Nanobody mutations against LeuD

A phenylalanine on a strand is the only aromatic residue in the site considered here, among leucines, glutamines and an acidic loop. It belongs to the target, LeuD, the small subunit of 3-isopropylmalate dehydratase from Roseobacteraceae. Nothing was measured: every structure and outcome below is a computed prediction.

Target sequence: MQMEGRAFILGNDIANDGHLMALEFALSRESDPEILRHQIFKGLDEALADQLTPGDLIVTGRRFAQGNPHIQGFIGLQGARIGLLTESIPSSSYRLAINAGVPLLPSCPGLRAQTTQGDILRVDFETGSVLNVTSGEELNFAPIPVHARAIIMAGGWPPMFKARLKQQKQSRERNHSLDSNIKCNG

Starting nanobody (VHH) sequence: QVQLVESGGGVVQPGRSLRLSCAASGFGDIAVIMGWYRQAPGKQRELVASIQTDGGSTNYADSVKGRFTISRDNSKNTMYLQMNSLKPEDTAVYYCARGYFRLSRDPSDVNYWGQGTQVTVSS

Numbering is sequential along each chain and follows no antibody scheme. All mutations are in the nanobody, whose binding loops are CDR1, CDR2 and CDR3. Each mutant is made from and compared with the working design, the best so far, initially the starting sequence.

Mutant 1. Problem: What does p.Gly28Glu/p.Tyr112Phe do, adding an acid to CDR1 and removing a hydroxyl from CDR3? Solution: The pair is predicted to impair binding and is dropped. Neither this mutant nor the starting nanobody can be placed reliably on the target, so there are no contacts to compare, and either mutation could be responsible.

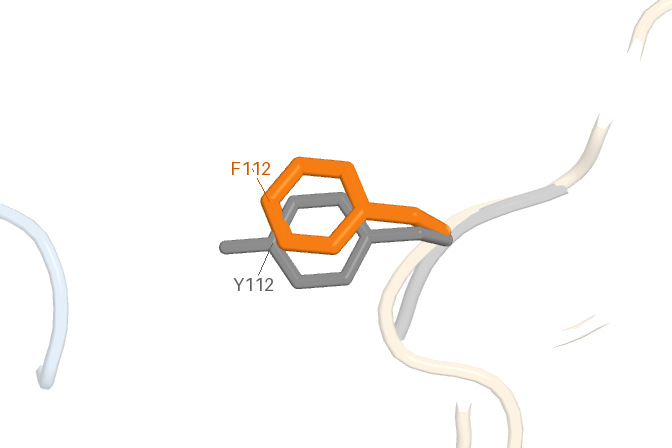
In this view of p.Tyr112Phe, with the old binder laid onto the new pose, the old side chain is gray and the new one orange, while target residues, otherwise blue, are too distant to draw. Each close-up shows one of several predicted models, with close polar atoms joined by dashes; the text counts only contacts that most of the models share.

Mutant 2. Problem: How does p.Arg98Asn fare at the base of CDR3? Solution: It is predicted to impair binding, so Arg98 stays. A long, positive side chain becomes short and neutral, but the pose is uncertain before and after, and no particular lost contact can be blamed.

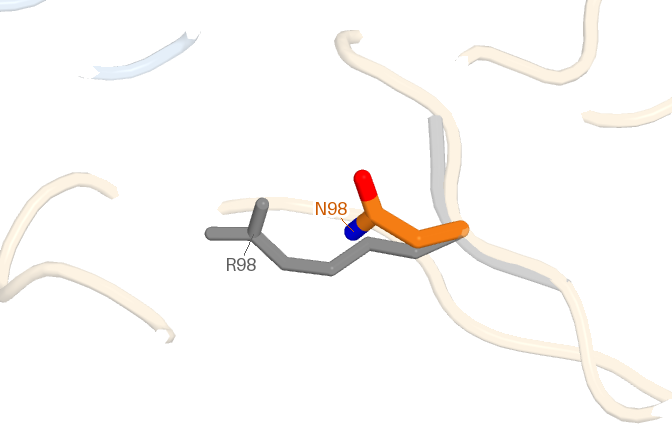
The mutation p.Arg98Asn is shown with the old binder laid onto the new pose and no target residue in range.

Mutant 3. Problem: What follows when p.Phe101Tyr adds a hydroxyl to a CDR3 ring? Solution: Impaired binding is predicted, and Phe101 is retained. The ring becomes more polar at its tip, though without a dependable pose the cause remains open.

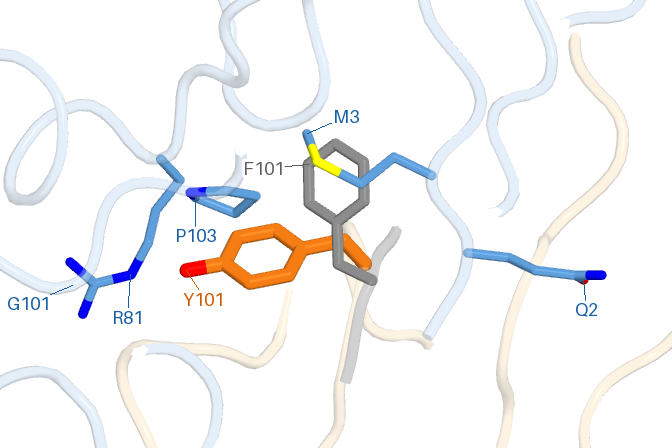
With the old binder laid onto the new pose, p.Phe101Tyr appears beside target Gln2, Met3, Arg81, Gly101 and Pro103.

Mutant 4. Problem: What is the effect of p.Tyr100Arg/p.Arg105Ile, which moves a positive charge along CDR3? Solution: Together these mutations are predicted to impair binding, and neither is kept. The loop holds its net charge while losing an aromatic ring. No trustworthy contacts explain the result.

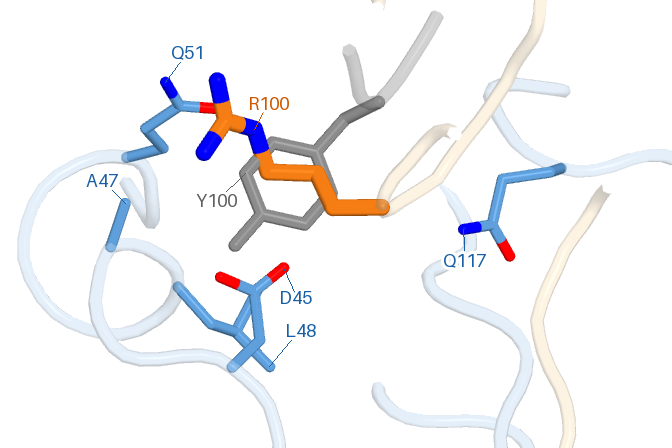
The mutation p.Tyr100Arg is drawn with target Asp45, Ala47, Leu48, Gln51 and Gln117.

Mutant 5. Problem: How does CDR1 respond to p.Phe27Ile? Solution: The mutation is predicted to impair binding, leaving Phe27 in place. Both side chains are hydrophobic, so size or shape may matter, but the placement is too uncertain to confirm that.

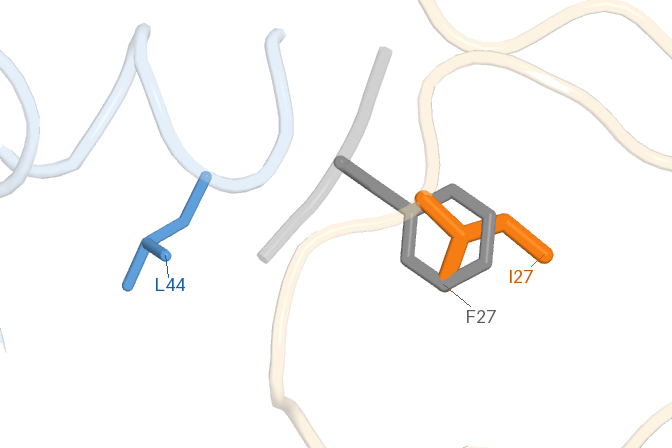
Target Leu44 is shown alongside p.Phe27Ile.

Mutant 6. Problem: What comes of enlarging a CDR3 ring with p.Tyr112Trp? Solution: The larger ring is predicted to impair binding and is not adopted. Tryptophan adds bulk and lacks the hydroxyl, and with the complex unsettled those effects cannot be separated.

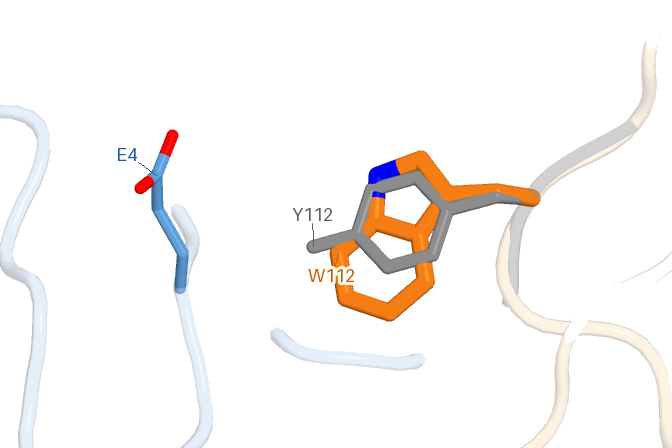
Target Glu4 appears near p.Tyr112Trp, with the old binder laid onto the new pose.

Mutant 7. Problem: What happens when p.Asp29Phe exchanges a small CDR1 acid for a hydrophobic ring? Solution: The exchange is predicted to impair binding, so Asp29 remains. Charge and size both change, and no reliable contacts show which matters.

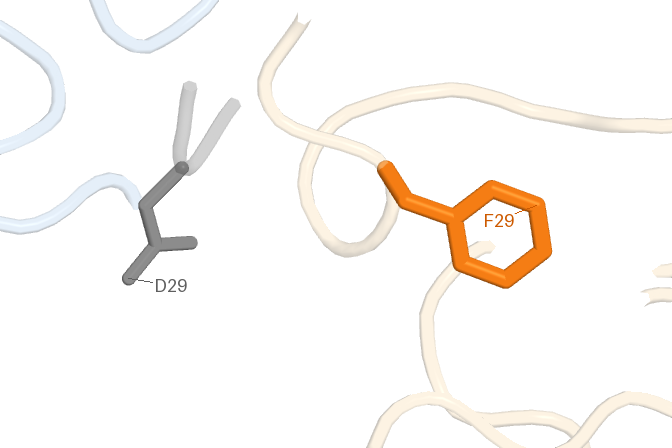
The old binder is laid onto the new pose for p.Asp29Phe, with no target residue near enough to draw.

Mutant 8. Problem: And p.Asp29Glu, which keeps the charge and adds a methylene group? Solution: This too is predicted to impair binding and is set aside. Negative charge alone seems insufficient here. Aspartate's shorter reach may suit the loop, although the pose is again unresolved.

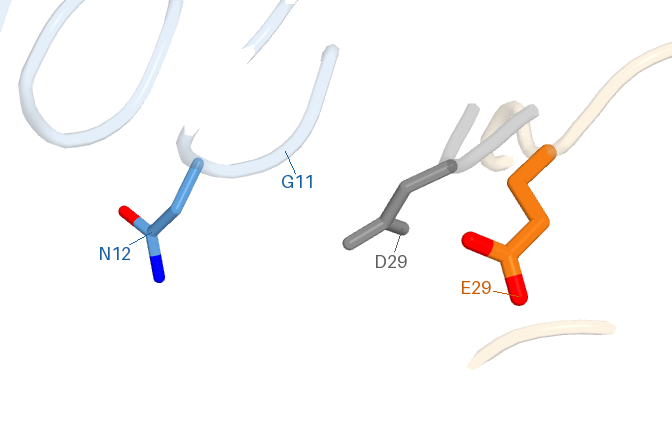
The mutation p.Asp29Glu is shown with target Gly11 and Asn12.

Mutant 9. Problem: What does reversing a CDR3 charge with p.Arg98Glu do? Solution: The reversal is predicted to impair binding, and the working design is unchanged. Taken with mutant 2, it suggests that arginine's charge or length is useful, though neither mutant offers firm contacts as evidence.

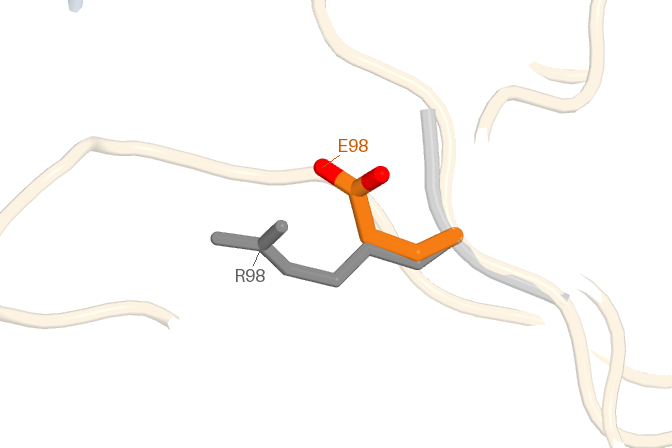
No target residue is within drawing distance of p.Arg98Glu, seen with the old binder laid onto the new pose.

Mutant 10. Problem: How does p.Phe27Met/p.Phe101Tyr fare, pairing a flexible CDR1 side chain with the CDR3 hydroxyl? Solution: The prediction is impaired binding, so both phenylalanines stay. Tyr101 is unfavorable alone in mutant 3, but the share of Met27 is unknown, and there is no dependable pose to interpret.

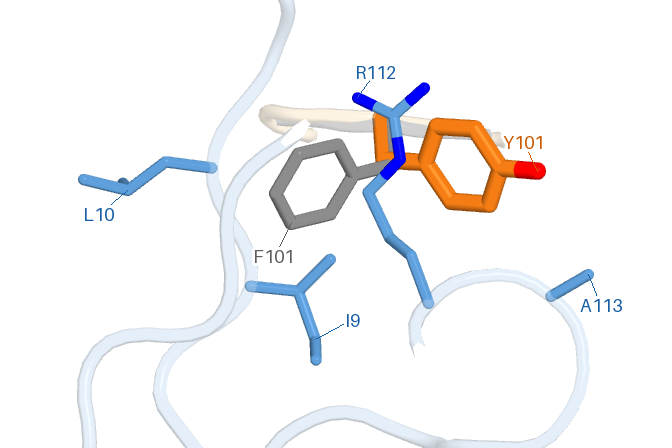
Target Ile9, Leu10, Arg112 and Ala113 accompany p.Phe101Tyr, with the old binder laid onto the new pose.

Mutant 11. Problem: What follows when p.Gln52Arg puts a positive charge in CDR2? Solution: It is predicted to improve binding greatly, and this mutant becomes the working design. With Gln52 the nanobody has no settled placement. Now it has one, in which Arg52 hydrogen-bonds to the backbone of target Gln117, a loop residue. Arginine is long and rich in hydrogen-bond donors, so it plausibly reaches a backbone carbonyl that glutamine engages poorly, helping to fix the nanobody's orientation.

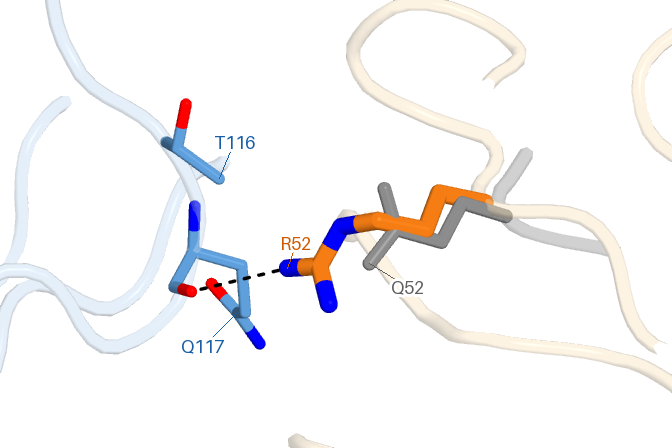
The mutation p.Gln52Arg is drawn with target Thr116 and Gln117.

Mutant 12. Problem: What is the effect of p.Arg98Lys/p.Tyr100Arg in CDR3? Solution: The pair is predicted to impair binding severely and is discarded. In the working design, Arg98 forms a salt bridge with target Asp45. Tyr100 hydrogen-bonds to that aspartate and to the backbone of target Leu48, while resting against target Asp45, Ala47, Leu48 and Gln51. The mutant loses its defined pose. Lysine may not reproduce arginine's bonding geometry, and arginine may cover this partly hydrophobic patch less well than a ring, but the two effects are not separated.

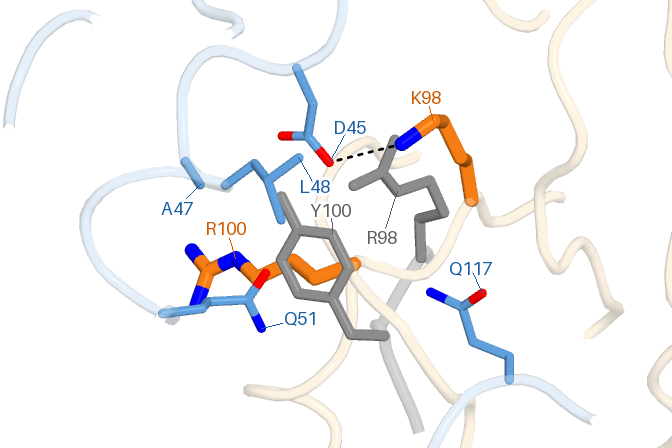
Both mutations of p.Arg98Lys/p.Tyr100Arg appear with target Asp45, Ala47, Leu48, Gln51 and Gln117.

Mutant 13. Problem: How does a small, neutral side chain fare in CDR1, as p.Asp29Thr? Solution: It is predicted to impair binding sharply, so Asp29 is kept. Asp29 lies against target Gly11, their backbones joined by a hydrogen bond, whereas the mutant cannot be placed with confidence. Threonine has the same backbone groups, so the contacts alone do not explain this. Since phenylalanine and glutamate also fare worse, aspartate may support the loop shape that presents that backbone.

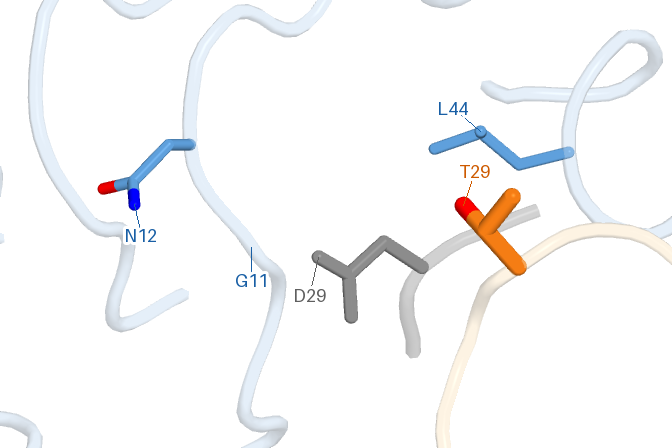
Target Gly11, Asn12 and Leu44 are drawn around p.Asp29Thr.

Mutant 14. Problem: What does p.Ile30Thr/p.Tyr100Lys do, making CDR1 and CDR3 more polar? Solution: Strongly impaired binding is predicted, and neither mutation goes forward. Beforehand, Ile30 nestles against target Leu10 and Leu48, and Tyr100 covers Asp45 and the neighboring target helix. Afterward no reliable pose remains. Both mutations probably weaken hydrophobic packing around target Leu48, though their individual costs are unknown.

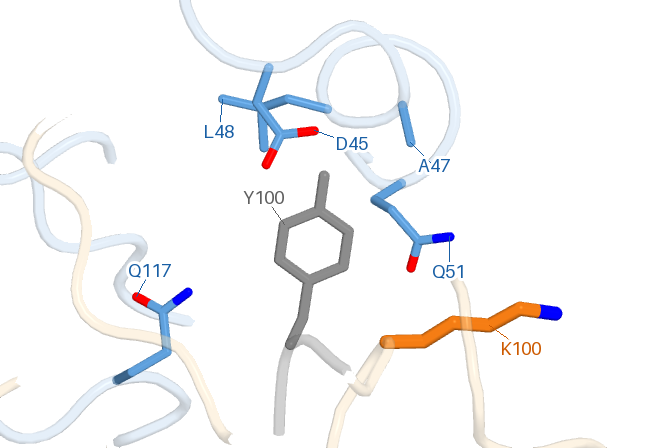
With the mutant laid onto the earlier design's pose, p.Tyr100Lys is shown beside target Asp45, Ala47, Leu48, Gln51 and Gln117.

Mutant 15. Problem: What comes of p.Ile33Val/p.Tyr100Phe, which trims a carbon from CDR1 and a hydroxyl from CDR3? Solution: The pair is predicted to improve binding, and both mutations enter the working design. Residue 33 has no steady contact with the target in either form. Phe100 gives up tyrosine's hydrogen bonds but still lies against target Asp45, Ala47, Leu48 and Gln51, and its backbone now bonds to target Gln117. Elsewhere, nanobody Tyr112 gains packing against target Asp45 and a hydrogen bond to the backbone of target Glu46. The ring at position 100 appears to matter more than its hydroxyl, but Val33 could contribute indirectly, so the credit belongs to the pair.

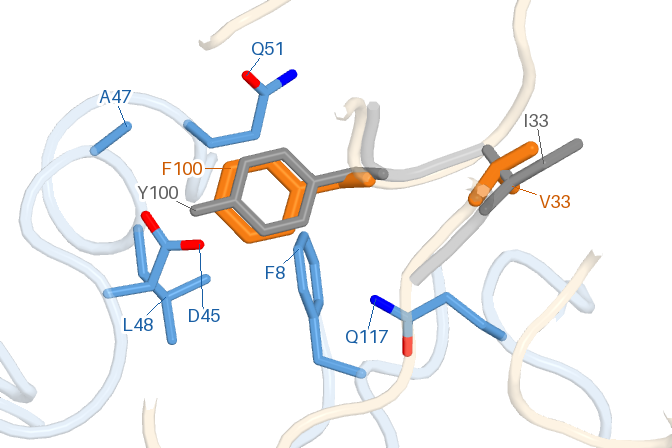
The pair p.Ile33Val/p.Tyr100Phe is shown with target Phe8, Asp45, Ala47, Leu48, Gln51 and Gln117.

Mutant 16. Problem: What happens when p.Tyr112His shrinks the ring at the end of CDR3? Solution: The smaller ring is predicted to improve binding and is carried forward. Tyr112 touches target Asp45 and Ala47, hydrogen-bonding to Asp45 and to the backbones of Glu46 and Ala47. His112 instead rests against target Glu46 and hydrogen-bonds to it. Meanwhile the backbone of nanobody Val2 gains a bond to that glutamate, and nanobody Ile30 reaches target Asp45. A compact hydrogen-bond donor may suit this acidic loop by letting its neighbors settle closer, a reading consistent with the result for bulky tryptophan in mutant 6.

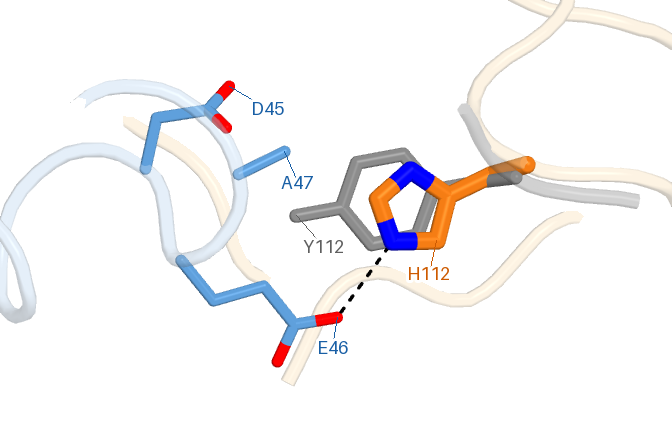
Target Asp45, Glu46 and Ala47 are drawn beside p.Tyr112His.

Mutant 17. Problem: How does p.Phe100Trp/p.His112Tyr fare, enlarging both CDR3 rings? Solution: It is predicted to impair binding greatly, and the working design stands. There, Phe100 fits among target Phe8, Asp45, Ala47, Leu48 and Gln51, with its backbone bonded to Gln117, while His112 engages target Glu46. The mutant has no dependable placement. Restoring Tyr112 presumably forfeits the previous gain, but mutant 15 holds a pose and differs from this one only at position 100. That points to tryptophan, which is probably too large for the space.

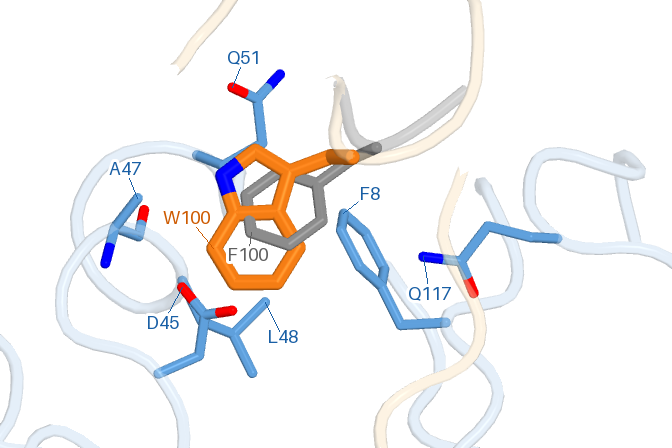
The mutation p.Phe100Trp appears with target Phe8, Asp45, Ala47, Leu48, Gln51 and Gln117, the mutant laid onto the earlier design's pose.

The best design overall is mutant 16, carrying p.Ile33Val/p.Gln52Arg/p.Tyr100Phe/p.Tyr112His. It is predicted to bind far better than the start, and its interface is modelled with confidence.

Final sequence: QVQLVESGGGVVQPGRSLRLSCAASGFGDIAVVMGWYRQAPGKQRELVASIRTDGGSTNYADSVKGRFTISRDNSKNTMYLQMNSLKPEDTAVYYCARGFFRLSRDPSDVNHWGQGTQVTVSS

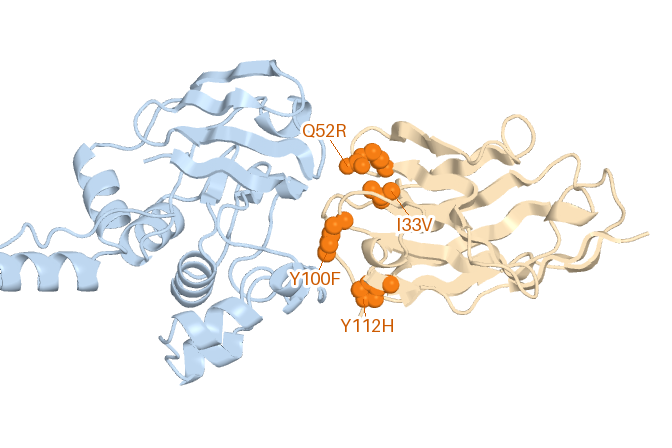
The whole final complex shows the target in pale blue and the nanobody in pale orange, with side chains that differ from the start as orange spheres.

Against this target, the predictions favor a hydrophobic center flanked by polar anchors. At the center, nanobody Phe100 and Ile30 cover target Leu48 and reach Phe8 and Leu10 respectively, while nanobody Phe101 lies across target Arg6, Phe8, Gln51, Gln117 and Gly118. On one flank, a long donor at position 52, arginine, bonds to the backbone of target Gln117 and brings the largest predicted gain. On the other, Arg98 pairs with target Asp45 and a compact His112 engages target Glu46. CDR1 adds backbone hydrogen bonds from Gly28, Asp29 and Ala31 to target Leu44, Gly11 and Ile9 respectively.

The predictions argue against replacing Asp29 or Arg98 and against tryptophan at position 100. Positive charge at 100 and a polar residue at 30 also look unfavorable, though they appear only in paired mutations. On weaker evidence, from designs with uncertain poses, the predictions also favor keeping phenylalanine at positions 27 and 101.